Researcher: The target is a Gar1/Naf1 family protein from Heimdallarchaeum, possibly one domain of it: MSAPPIKKLGRFLHISDLGNLIIKSPDKLPKIGSAVVTEKMVHIGVVNDIFGPVKAPYVSVKLKEGAQEYLSPETILYSLQPKKKRKQKKKRFK
The binder is a nanobody, and its starting sequence is: QVQLQESGGGLVQPGGSLRLSCAASGSVSSIDVMGWYRQVPGKERELVATISSSGKTYFADSARGRFTISRGNAKNTVYLQMNNLKPEDTAVYYCWSFDLDDYPEDTWGQGTQVTVSS

Predicted starting complex, target first:
């Protein structure tokens, strides 16, 4: 199926002192590097870390400049994974 | 590389309508989401509407009910139909695309001016 994988992350818990968006224990963990969007498909940042307890990890999102204007306590966030590379051998030049 | 070219902006009276078009070229098969943002001088760029590759649409509250967004048959053109325009809709409108290939990337058009004179 070629639709981009979308994982619901839920609402954020808070924004850290470094400006990263912190999400507690989403049901499905995103991959580091995944894009993070709002329910209206506004690109707000990328997953930069997953940390904390193995059974209840936290997800950290590095926000784009200006992204906080699209966020409220009610905002539902989603991750979009990068598309997988083709099965053909990858050429370094291309 | 994706390039975006907007058209359709202009001057219109309050209550009028405009249709904006955006044509994408280059690596268009990698585009996952397209949409429109707008910017009033001195303010941050704000969402107007987005449309996914599956055709699902999303709108900012200020646009809901008055604007529609659609894609062309080849999926590399996006349209914004704006009805019942108000002076507060005056802005530069930017086409935007979002690509989830190997490296997630936003691409922006150069913008088209929409002016709603009171």
């Amino acid at each position: 199926m070629s639709a981009p994988p979308i994982k619901k992350l839920g609402r954020f818990l808070h924004i850290s002192d470094l400006g990263n968006l912190i999400i507690k224990s989403p049901d499905k963990l995103p991959k580091i590097g995944s894009a993070v969007v709002t329910e209206k498909m506004v690109h707000i940042g990328v997953v930069n870390d997953i940390f904390g307890p193995v059974k209840a990890p936290y997800v950290s999102v590095k926000l784009k400049e200006g992204a906080q204007e699209y966020l409220s306590p009610e905002t539902i966030l989603y991750s979009l994974q990068p598309k997988k590379k083709r099965k053909q051998k990858k050429k370094r030049f291309k | 590389q994706v390039q975006l070219q907007e058209s359709g902006g202009g001057l219109v009276q309050p209550g009028g309508s405009l249709r904006l078009s955006c044509a994408a070229s280059g690596s268009v098969s990698s585009i996952d989401v397209m949409g429109w943002y707008r910017q009033v001088p001195g303010k941050e760029r704000e969402l107007v509407a987005t449309i996914s590759s599956s055709g699902k649409t999303y709108f900012a509250d200020s646009a809901r009910g008055r604007f529609t967004i659609s894609r062309g048959n080849a999926k590399n053109t996006v349209y914004l139909q704006m009805n019942n325009l108000k002076p507060e809709d005056t802005a530069v409108y930017y086409c935007w695309s979002f690509d989830l290939d190997d490296y997630p990337e936003d691409t922006w058009g150069q913008g088209t001016q929409v002016t709603v004179s009171s």
Residues are numbered sequentially along each chain. Where does the binder sit?

Modeller: All structures and binding outcomes discussed here come from computational prediction, not from measurement. In the model, the nanobody covers a patch of the target that mixes greasy and basic residues. Pro4, Pro5, Ala35, Met41, Val42 and Leu80 offer hydrophobic surface, while Lys40, Lys64, Lys83 and Lys85 bring positive charge. On the binder, CDR2 lies over target Lys40 and Met41, CDR1 reaches Lys83 and Met41, and CDR3 runs past Ala35, His43, Lys64 and Leu80.

Researcher: Begin with S52T in CDR2. Ser52 makes no steady contact with the target. What does the added methyl group do?

Modeller: This variant is a better predicted binder than the start, so it becomes the running best. Thr52 now packs against target Met41, and neighbouring Thr50 does too. The likely reason is simple: threonine has a methyl group to set against a hydrophobic methionine, and serine does not.

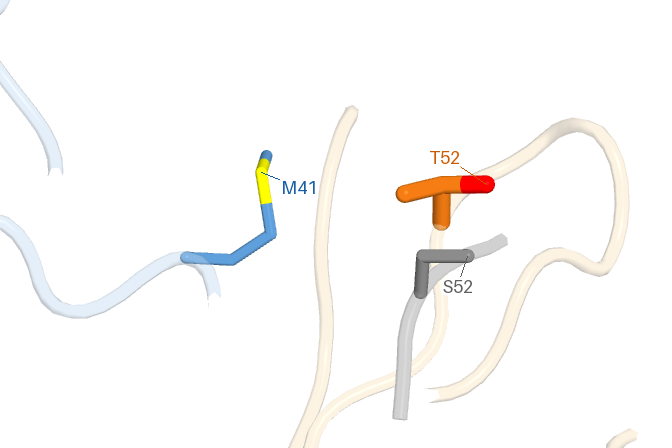
Close-up of S52T, with the old side chain in gray, the new one in orange and target Met41 in blue. Throughout, dashed lines are the polar contacts of just the one model drawn; the text counts only contacts that most of the models share.

Researcher: Next, two CDR3 substitutions together, F98L and D102Y. Phe98 packs on target Ala35 and His43. Asp102 only grazes Pro82, Lys83 and Lys84. How does the pair fare?

Modeller: It outperforms the running best in silico and replaces it. Leu98 keeps His43 but gives up Ala35, and Tyr102 packs on Lys84. Framework Tyr37 loses its contact with target Tyr70. A plausible reason is that tyrosine offers far more surface than aspartate at the edge of the site, but the two changes were made together, so neither can be given the credit.

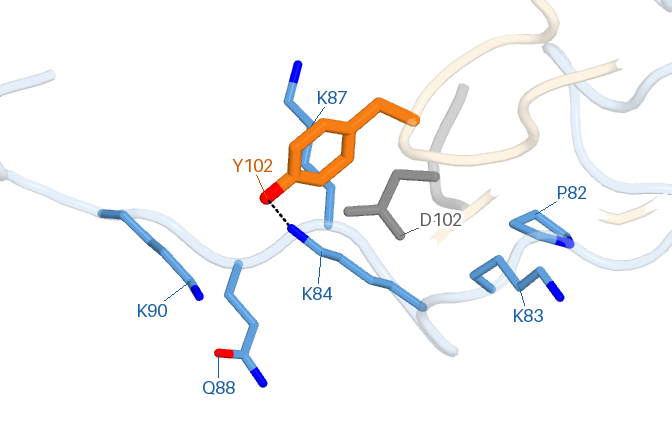
Close-up of D102Y, with target residues including Pro82, Lys83 and Lys84.

Researcher: Now S54W in CDR2 with L100A in CDR3. Ser54 comes near target Ala3 and little else. Leu100 packs on Leu80 and shares a backbone-to-backbone hydrogen bond with Lys83. What happens?

Modeller: The double substitution is predicted to be beneficial, and it is carried forward as the running best. Trp54 packs on target Pro4, Pro5 and Ile6, while Ala100 keeps both of the contacts leucine had. Elsewhere, Tyr102 now packs on Lys31 and Pro82, and the backbone of Tyr103 hydrogen-bonds with that of Gly33. Asp32 and Glu44 each lose some packing. The large aromatic ring meeting a hydrophobic patch probably helps, though the pairing leaves the share of each substitution open.

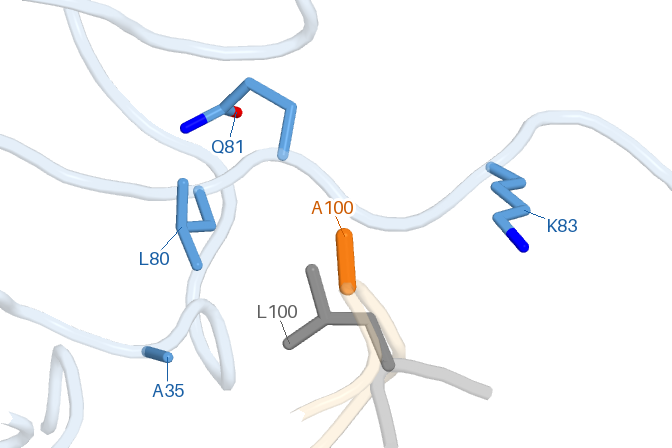
Close-up of L100A, with target Ala35, Leu80, Gln81 and Lys83.

Researcher: Try Y58P in CDR2 with Y102D in CDR3. Tyr58 packs on target Glu39, Lys40 and Met41; Tyr102 packs on Lys31 and Pro82. Does the interface tolerate this?

Modeller: The variant is a poorer predicted binder, so the running best stays. Pro58 touches only Lys40, and Asp102 merely skims Gly33 and Pro82. The hydrogen bond from Phe59's backbone to Lys40, the Asp61 salt bridge with Lys40 and the Ala100 backbone bond with Lys83 all disappear. Losing two aromatic side chains likely costs contact, but this variant cannot say which loss matters more.

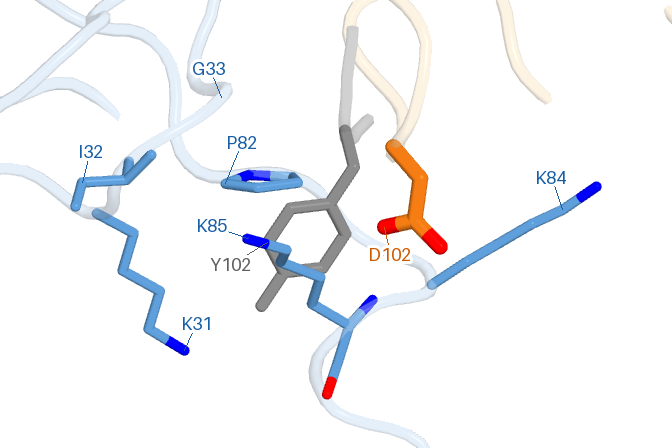
Close-up of Y102D, with target residues including Lys31, Gly33, Pro82 and Lys85.

Researcher: What about S30L in CDR1 with D101A in CDR3? The backbone of Ser30 hydrogen-bonds to target Lys83, and Asp101 lies loosely near Gly33, Pro82 and Lys85.

Modeller: The pair is predicted to be neutral, and the running best is kept. Leu30 loses the hydrogen bond and hardly meets Lys83, and Ala101 still makes only loose contact. Leu98 gains packing on Leu80, and Ala100 on Pro5. Those small gains may offset the lost bond.

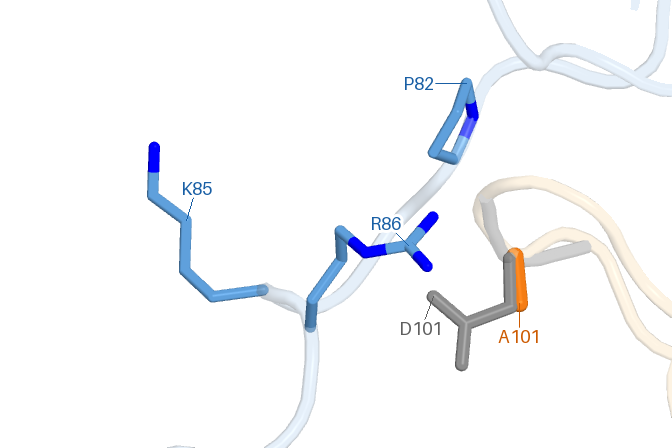
Close-up of D101A, with target Pro82, Lys85 and Arg86.

Researcher: Take Y58F alone. It removes only the hydroxyl from Tyr58, which packs on target Glu39, Lys40 and Met41.

Modeller: In silico, this variant performs about as well as the running best, which is retained. Phe58 packs on the same three residues. The ring therefore seems to do most of the work here, with the hydroxyl adding little.

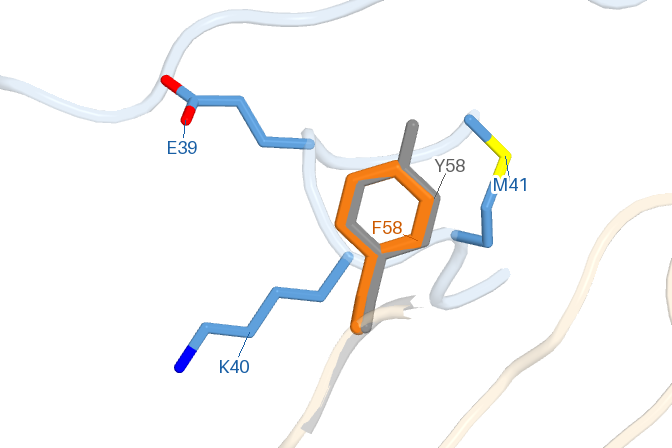
Close-up of Y58F, with target Glu39, Lys40 and Met41.

Researcher: Two CDR3 substitutions now, P104Y and D106Y. Pro104 packs on target Ala35. Asp106 hydrogen-bonds to and packs on His43, and forms a salt bridge with Lys64. Can tyrosines stand in?

Modeller: The variant is predicted to be strongly deleterious, so the running best is unchanged. Neither tyrosine is placed with confidence, so there are no new contacts to interpret. Tyrosine lacks the negative charge that pairs with Lys64, which may explain much of the drop, but P104Y could also contribute.

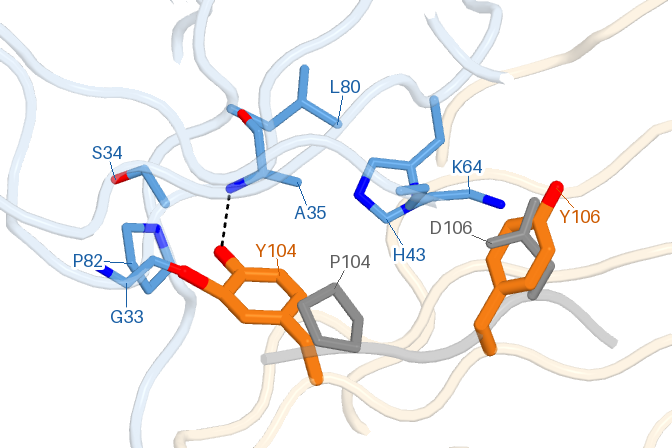
Close-up of P104Y and D106Y, with target residues including Ala35, His43 and Lys64.

Researcher: Then W96M, also in CDR3. Trp96 sits at the margin of target Met41 and His43.

Modeller: Little changes in the predicted ranking, and the running best stands. Met96 has no steady contact with the target. Asp101 now packs on Lys83 and its side chain hydrogen-bonds to that residue's backbone, while Ala100 loses its backbone bond there and Tyr103 leaves Val46. Trp96 had little direct contact to lose, which fits a neutral result.

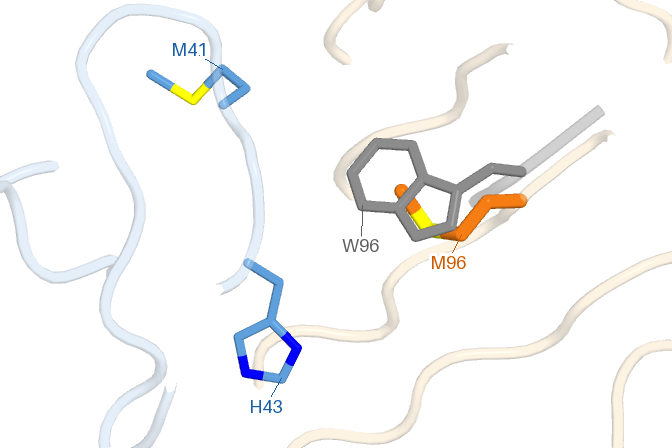
Close-up of W96M, with target Met41 and His43.

Researcher: In CDR2, F59Y adds a hydroxyl to Phe59, whose backbone hydrogen-bonds to target Lys40. Does that matter?

Modeller: The substitution is predicted to be neutral and is not carried forward. Tyr59 keeps the same backbone bond. Pro104 picks up Val46, and Ala100 loses its backbone bond with Lys83. Since the contact at this position comes from the backbone, a modest side-chain change would be expected to matter little.

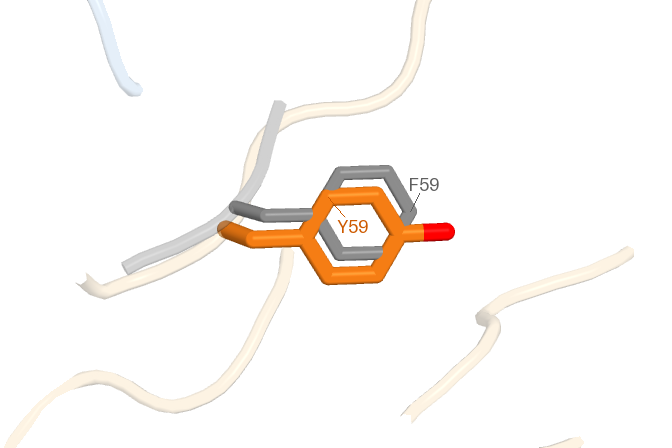
Close-up of F59Y, where no target residue is close enough to be drawn.

Researcher: D32S in CDR1 comes with L98I in CDR3. Asp32 forms a salt bridge with target Lys83, and Leu98 packs on His43.

Modeller: The pair neither helps nor hurts appreciably in silico, so the running best remains. Ser32 loses the salt bridge and makes only slight contact with Leu80, while Ile98 still packs on His43. Leucine and isoleucine are similar in size and greasiness, which suits a swap at 98. The salt bridge looks dispensable, though a paired change could mask a small cost.

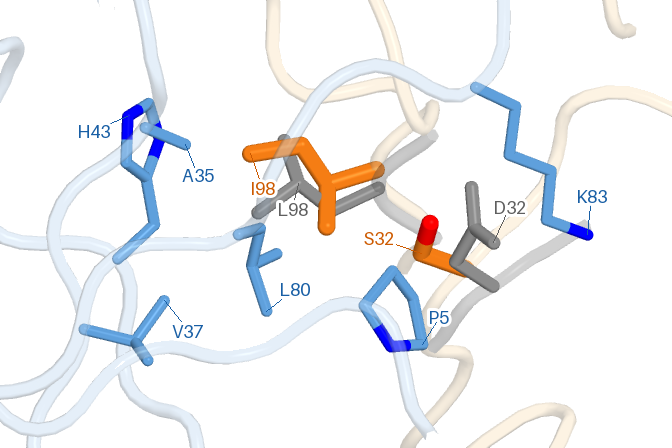
Close-up of L98I and D32S, with target residues including His43, Leu80 and Lys83.

Researcher: Consider S29Q in CDR1 with D101H in CDR3. Ser29 just reaches target Lys83, and Asp101 hovers by Gly33, Pro82 and Lys85.

Modeller: No clear change is predicted, and the running best holds. Gln29 and His101 both stay at the fringe, with His101 no longer near Lys85. Ala100 gains packing on Lys83, and Tyr102 on Gly33. Neither original side chain was firmly engaged, so there was probably little to lose.

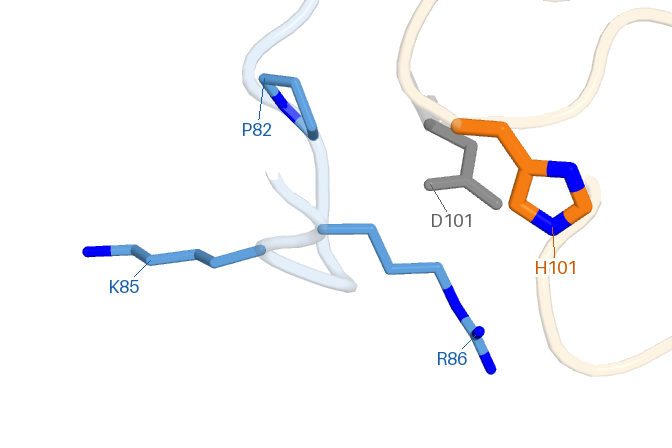
Close-up of D101H, with target Pro82, Lys85 and Arg86.

Researcher: Y102D returns, this time with D32E in CDR1. Asp32 has its salt bridge with target Lys83, and Tyr102 its packing on Lys31 and Pro82.

Modeller: This variant is predicted to be neutral, and the running best is kept. Glu32 preserves the salt bridge, as expected for a side chain with the same charge. Asp102 loses the packing on Lys31 and Pro82, and Tyr103 loses its contacts with Gly33 and Val46. The contacts don't explain why those losses cost so little. Still, the result hints that Y58P accounted for more of the earlier decline than Y102D did, unless D32E is compensating.

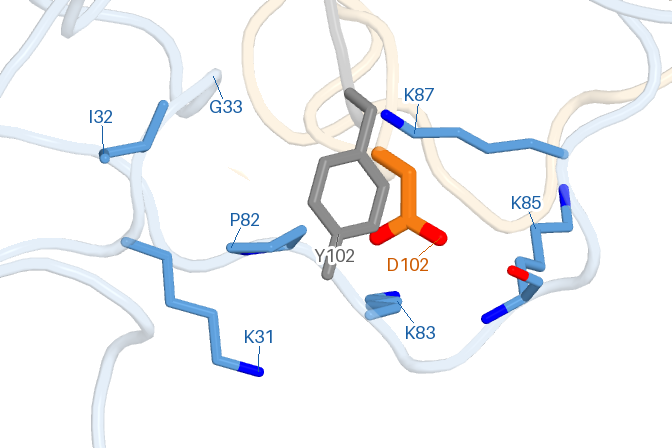
Close-up of Y102D, with target residues including Lys31, Gly33, Pro82 and Lys85.

Researcher: Now Y103L with D106G, both in CDR3. Tyr103 packs on target Gly33 and Val46 and has a backbone-to-backbone hydrogen bond with Gly33. Asp106 holds His43 and Lys64.

Modeller: It badly underperforms the running best in silico, and is dropped. The whole predicted pose shifts. Leu103 has no steady contact, and Gly106 scarcely meets His43. Trp54 trades Pro5 for Ala3, and the Asp61 salt bridge with Lys40 is lost. Glycine has no side chain to replace the acid, a likely cause, but Y103L may share the blame.

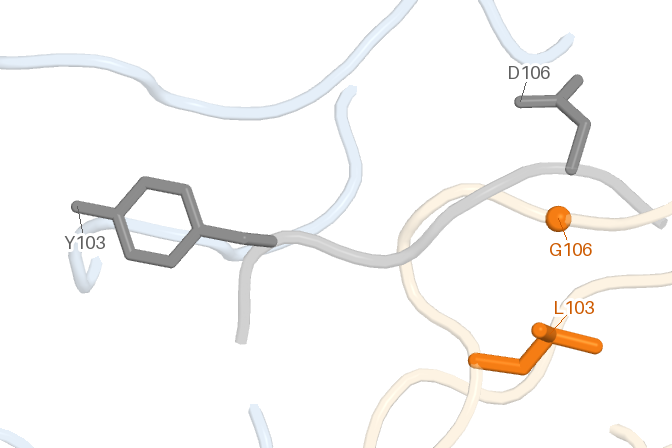
Close-up of Y103L and D106G, with the old binder laid onto the new pose and no target residue close enough to be drawn.

Researcher: Y58F again, now with D106A. Tyr58 packs on target Glu39, Lys40 and Met41; Asp106 has its bonds to His43 and Lys64.

Modeller: The pair is expected to hurt binding severely, leaving the running best in place. Phe58 keeps all three of its contacts, but Ala106 only brushes His43 and the salt bridge with Lys64 is gone. Because Y58F alone is neutral, the loss most likely traces to D106A, which removes both the charge and the polar group.

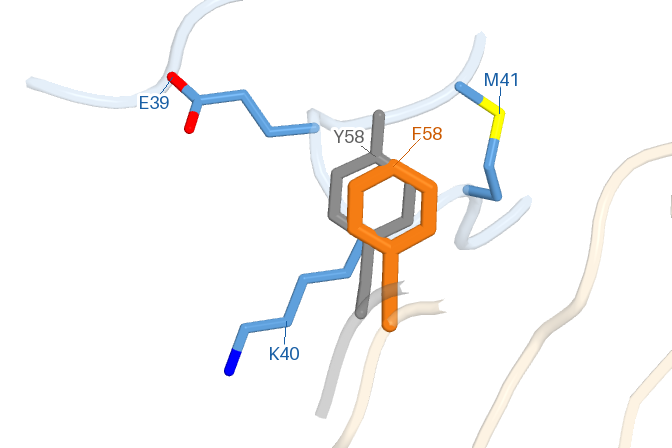
Close-up of Y58F, with target Glu39, Lys40 and Met41.

Researcher: D101R, alone, reverses the charge of a CDR3 residue that loosely approaches target Gly33, Pro82 and Lys85.

Modeller: Its predicted binding is on a par with the running best, which is not replaced. Arg101 stays close to Pro82 only. Asp32 loses its salt bridge with Lys83, again without a visible penalty. Position 101 is probably too loosely engaged for its charge to count for much.

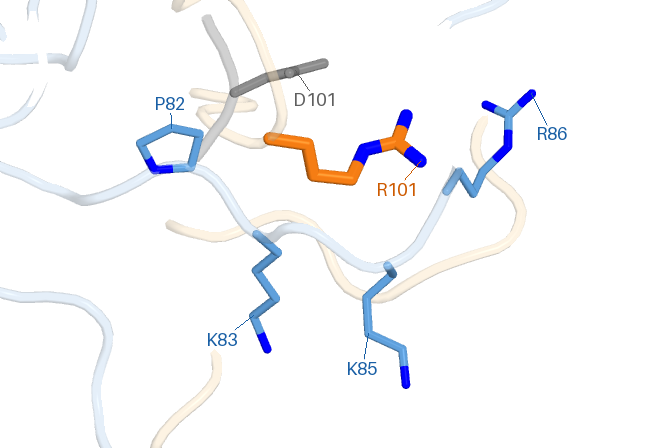
Close-up of D101R, with target Pro82, Lys83, Lys85 and Arg86.

Researcher: And D101W, which puts a large aromatic at the same loosely engaged position?

Modeller: Also predicted to be neutral, with no change to the running best. Trp101 does gain packing, on target Lys83, Lys85 and Arg86, and Tyr102 adds Gly33. The contacts don't show why this extra surface brings no benefit.

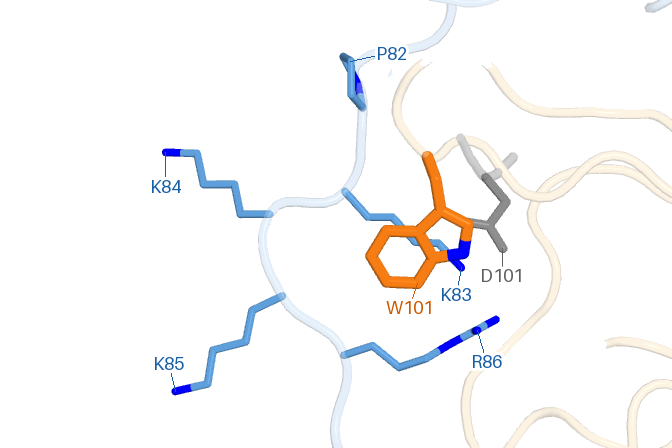
Close-up of D101W, with target residues including Pro82, Lys83, Lys85 and Arg86.

Researcher: Two CDR2 substitutions, W54Y and Y58P. Trp54 packs on target Pro4, Pro5 and Ile6, and Tyr58 on Glu39, Lys40 and Met41.

Modeller: The variant is a poorer predicted binder, and the running best survives. Tyr54 keeps only Pro5, and Pro58 has no steady contact. Phe59 now packs on Lys40 but loses its backbone bond there. Less aromatic surface is the likely reason, with the two substitutions not separable.

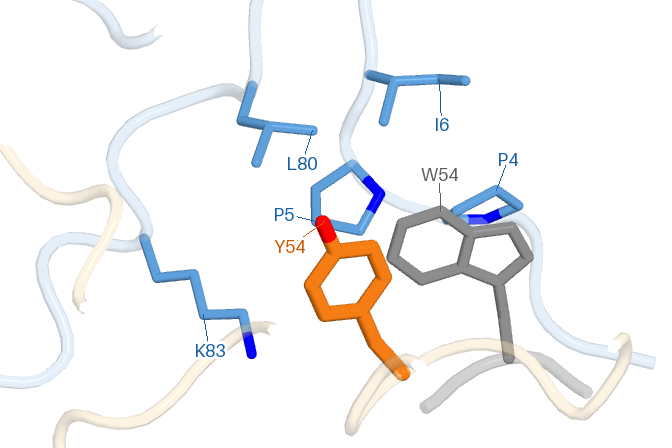
Close-up of W54Y, with target residues including Pro4, Pro5 and Ile6.

Researcher: Which design is the best overall?

Modeller: The one carrying S52T, F98L, D102Y, S54W and L100A. It is a far better predicted binder than the start, and its interface is modelled with confidence: QVQLQESGGGLVQPGGSLRLSCAASGSVSSIDVMGWYRQVPGKERELVATITSWGKTYFADSARGRFTISRGNAKNTVYLQMNNLKPEDTAVYYCWSLDADYYPEDTWGQGTQVTVSS

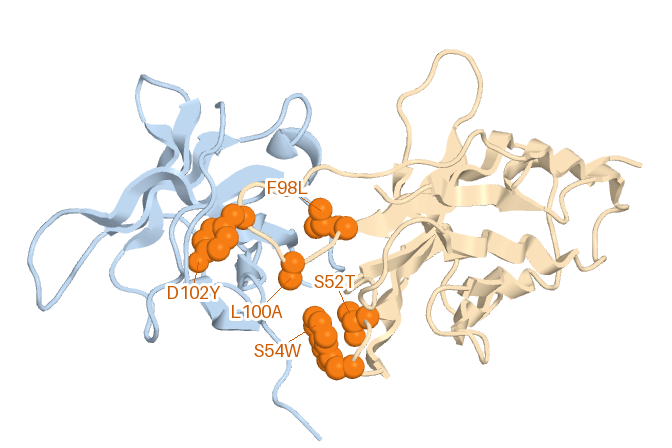
The whole final complex, with the target in pale blue, the binder in pale orange and the side chains that differ from the start as orange spheres.

Researcher: So what does this target want from a binder?

Modeller: The predictions favor an acid at position 106 above all, facing target His43 and Lys64. Tyrosine, glycine and alanine there all accompany large losses, and the alanine case points most directly to Asp106 itself. They also favor an aromatic ring at 58, over Glu39, Lys40 and Met41. Tyrosine and phenylalanine serve equally well, while proline appears in two poorer variants, each time with a partner.

Threonine at 52, against Met41, is the one gain that stands on its own. Tryptophan at 54 suits the Pro4, Pro5 and Ile6 patch, though it arrived with L100A, so its own share is unproven. At 98, a medium-sized greasy residue beside His43 is enough. Tyr102 came in with a gain, yet aspartate there is tolerated alongside D32E.

Other positions look forgiving. Position 101 accepts alanine, histidine, arginine or tryptophan without a predicted gain, and the Asp32 salt bridge with Lys83 can go at no visible cost. What to avoid is removing the acid at 106, putting proline at 58, or assuming that every added contact improves predicted binding.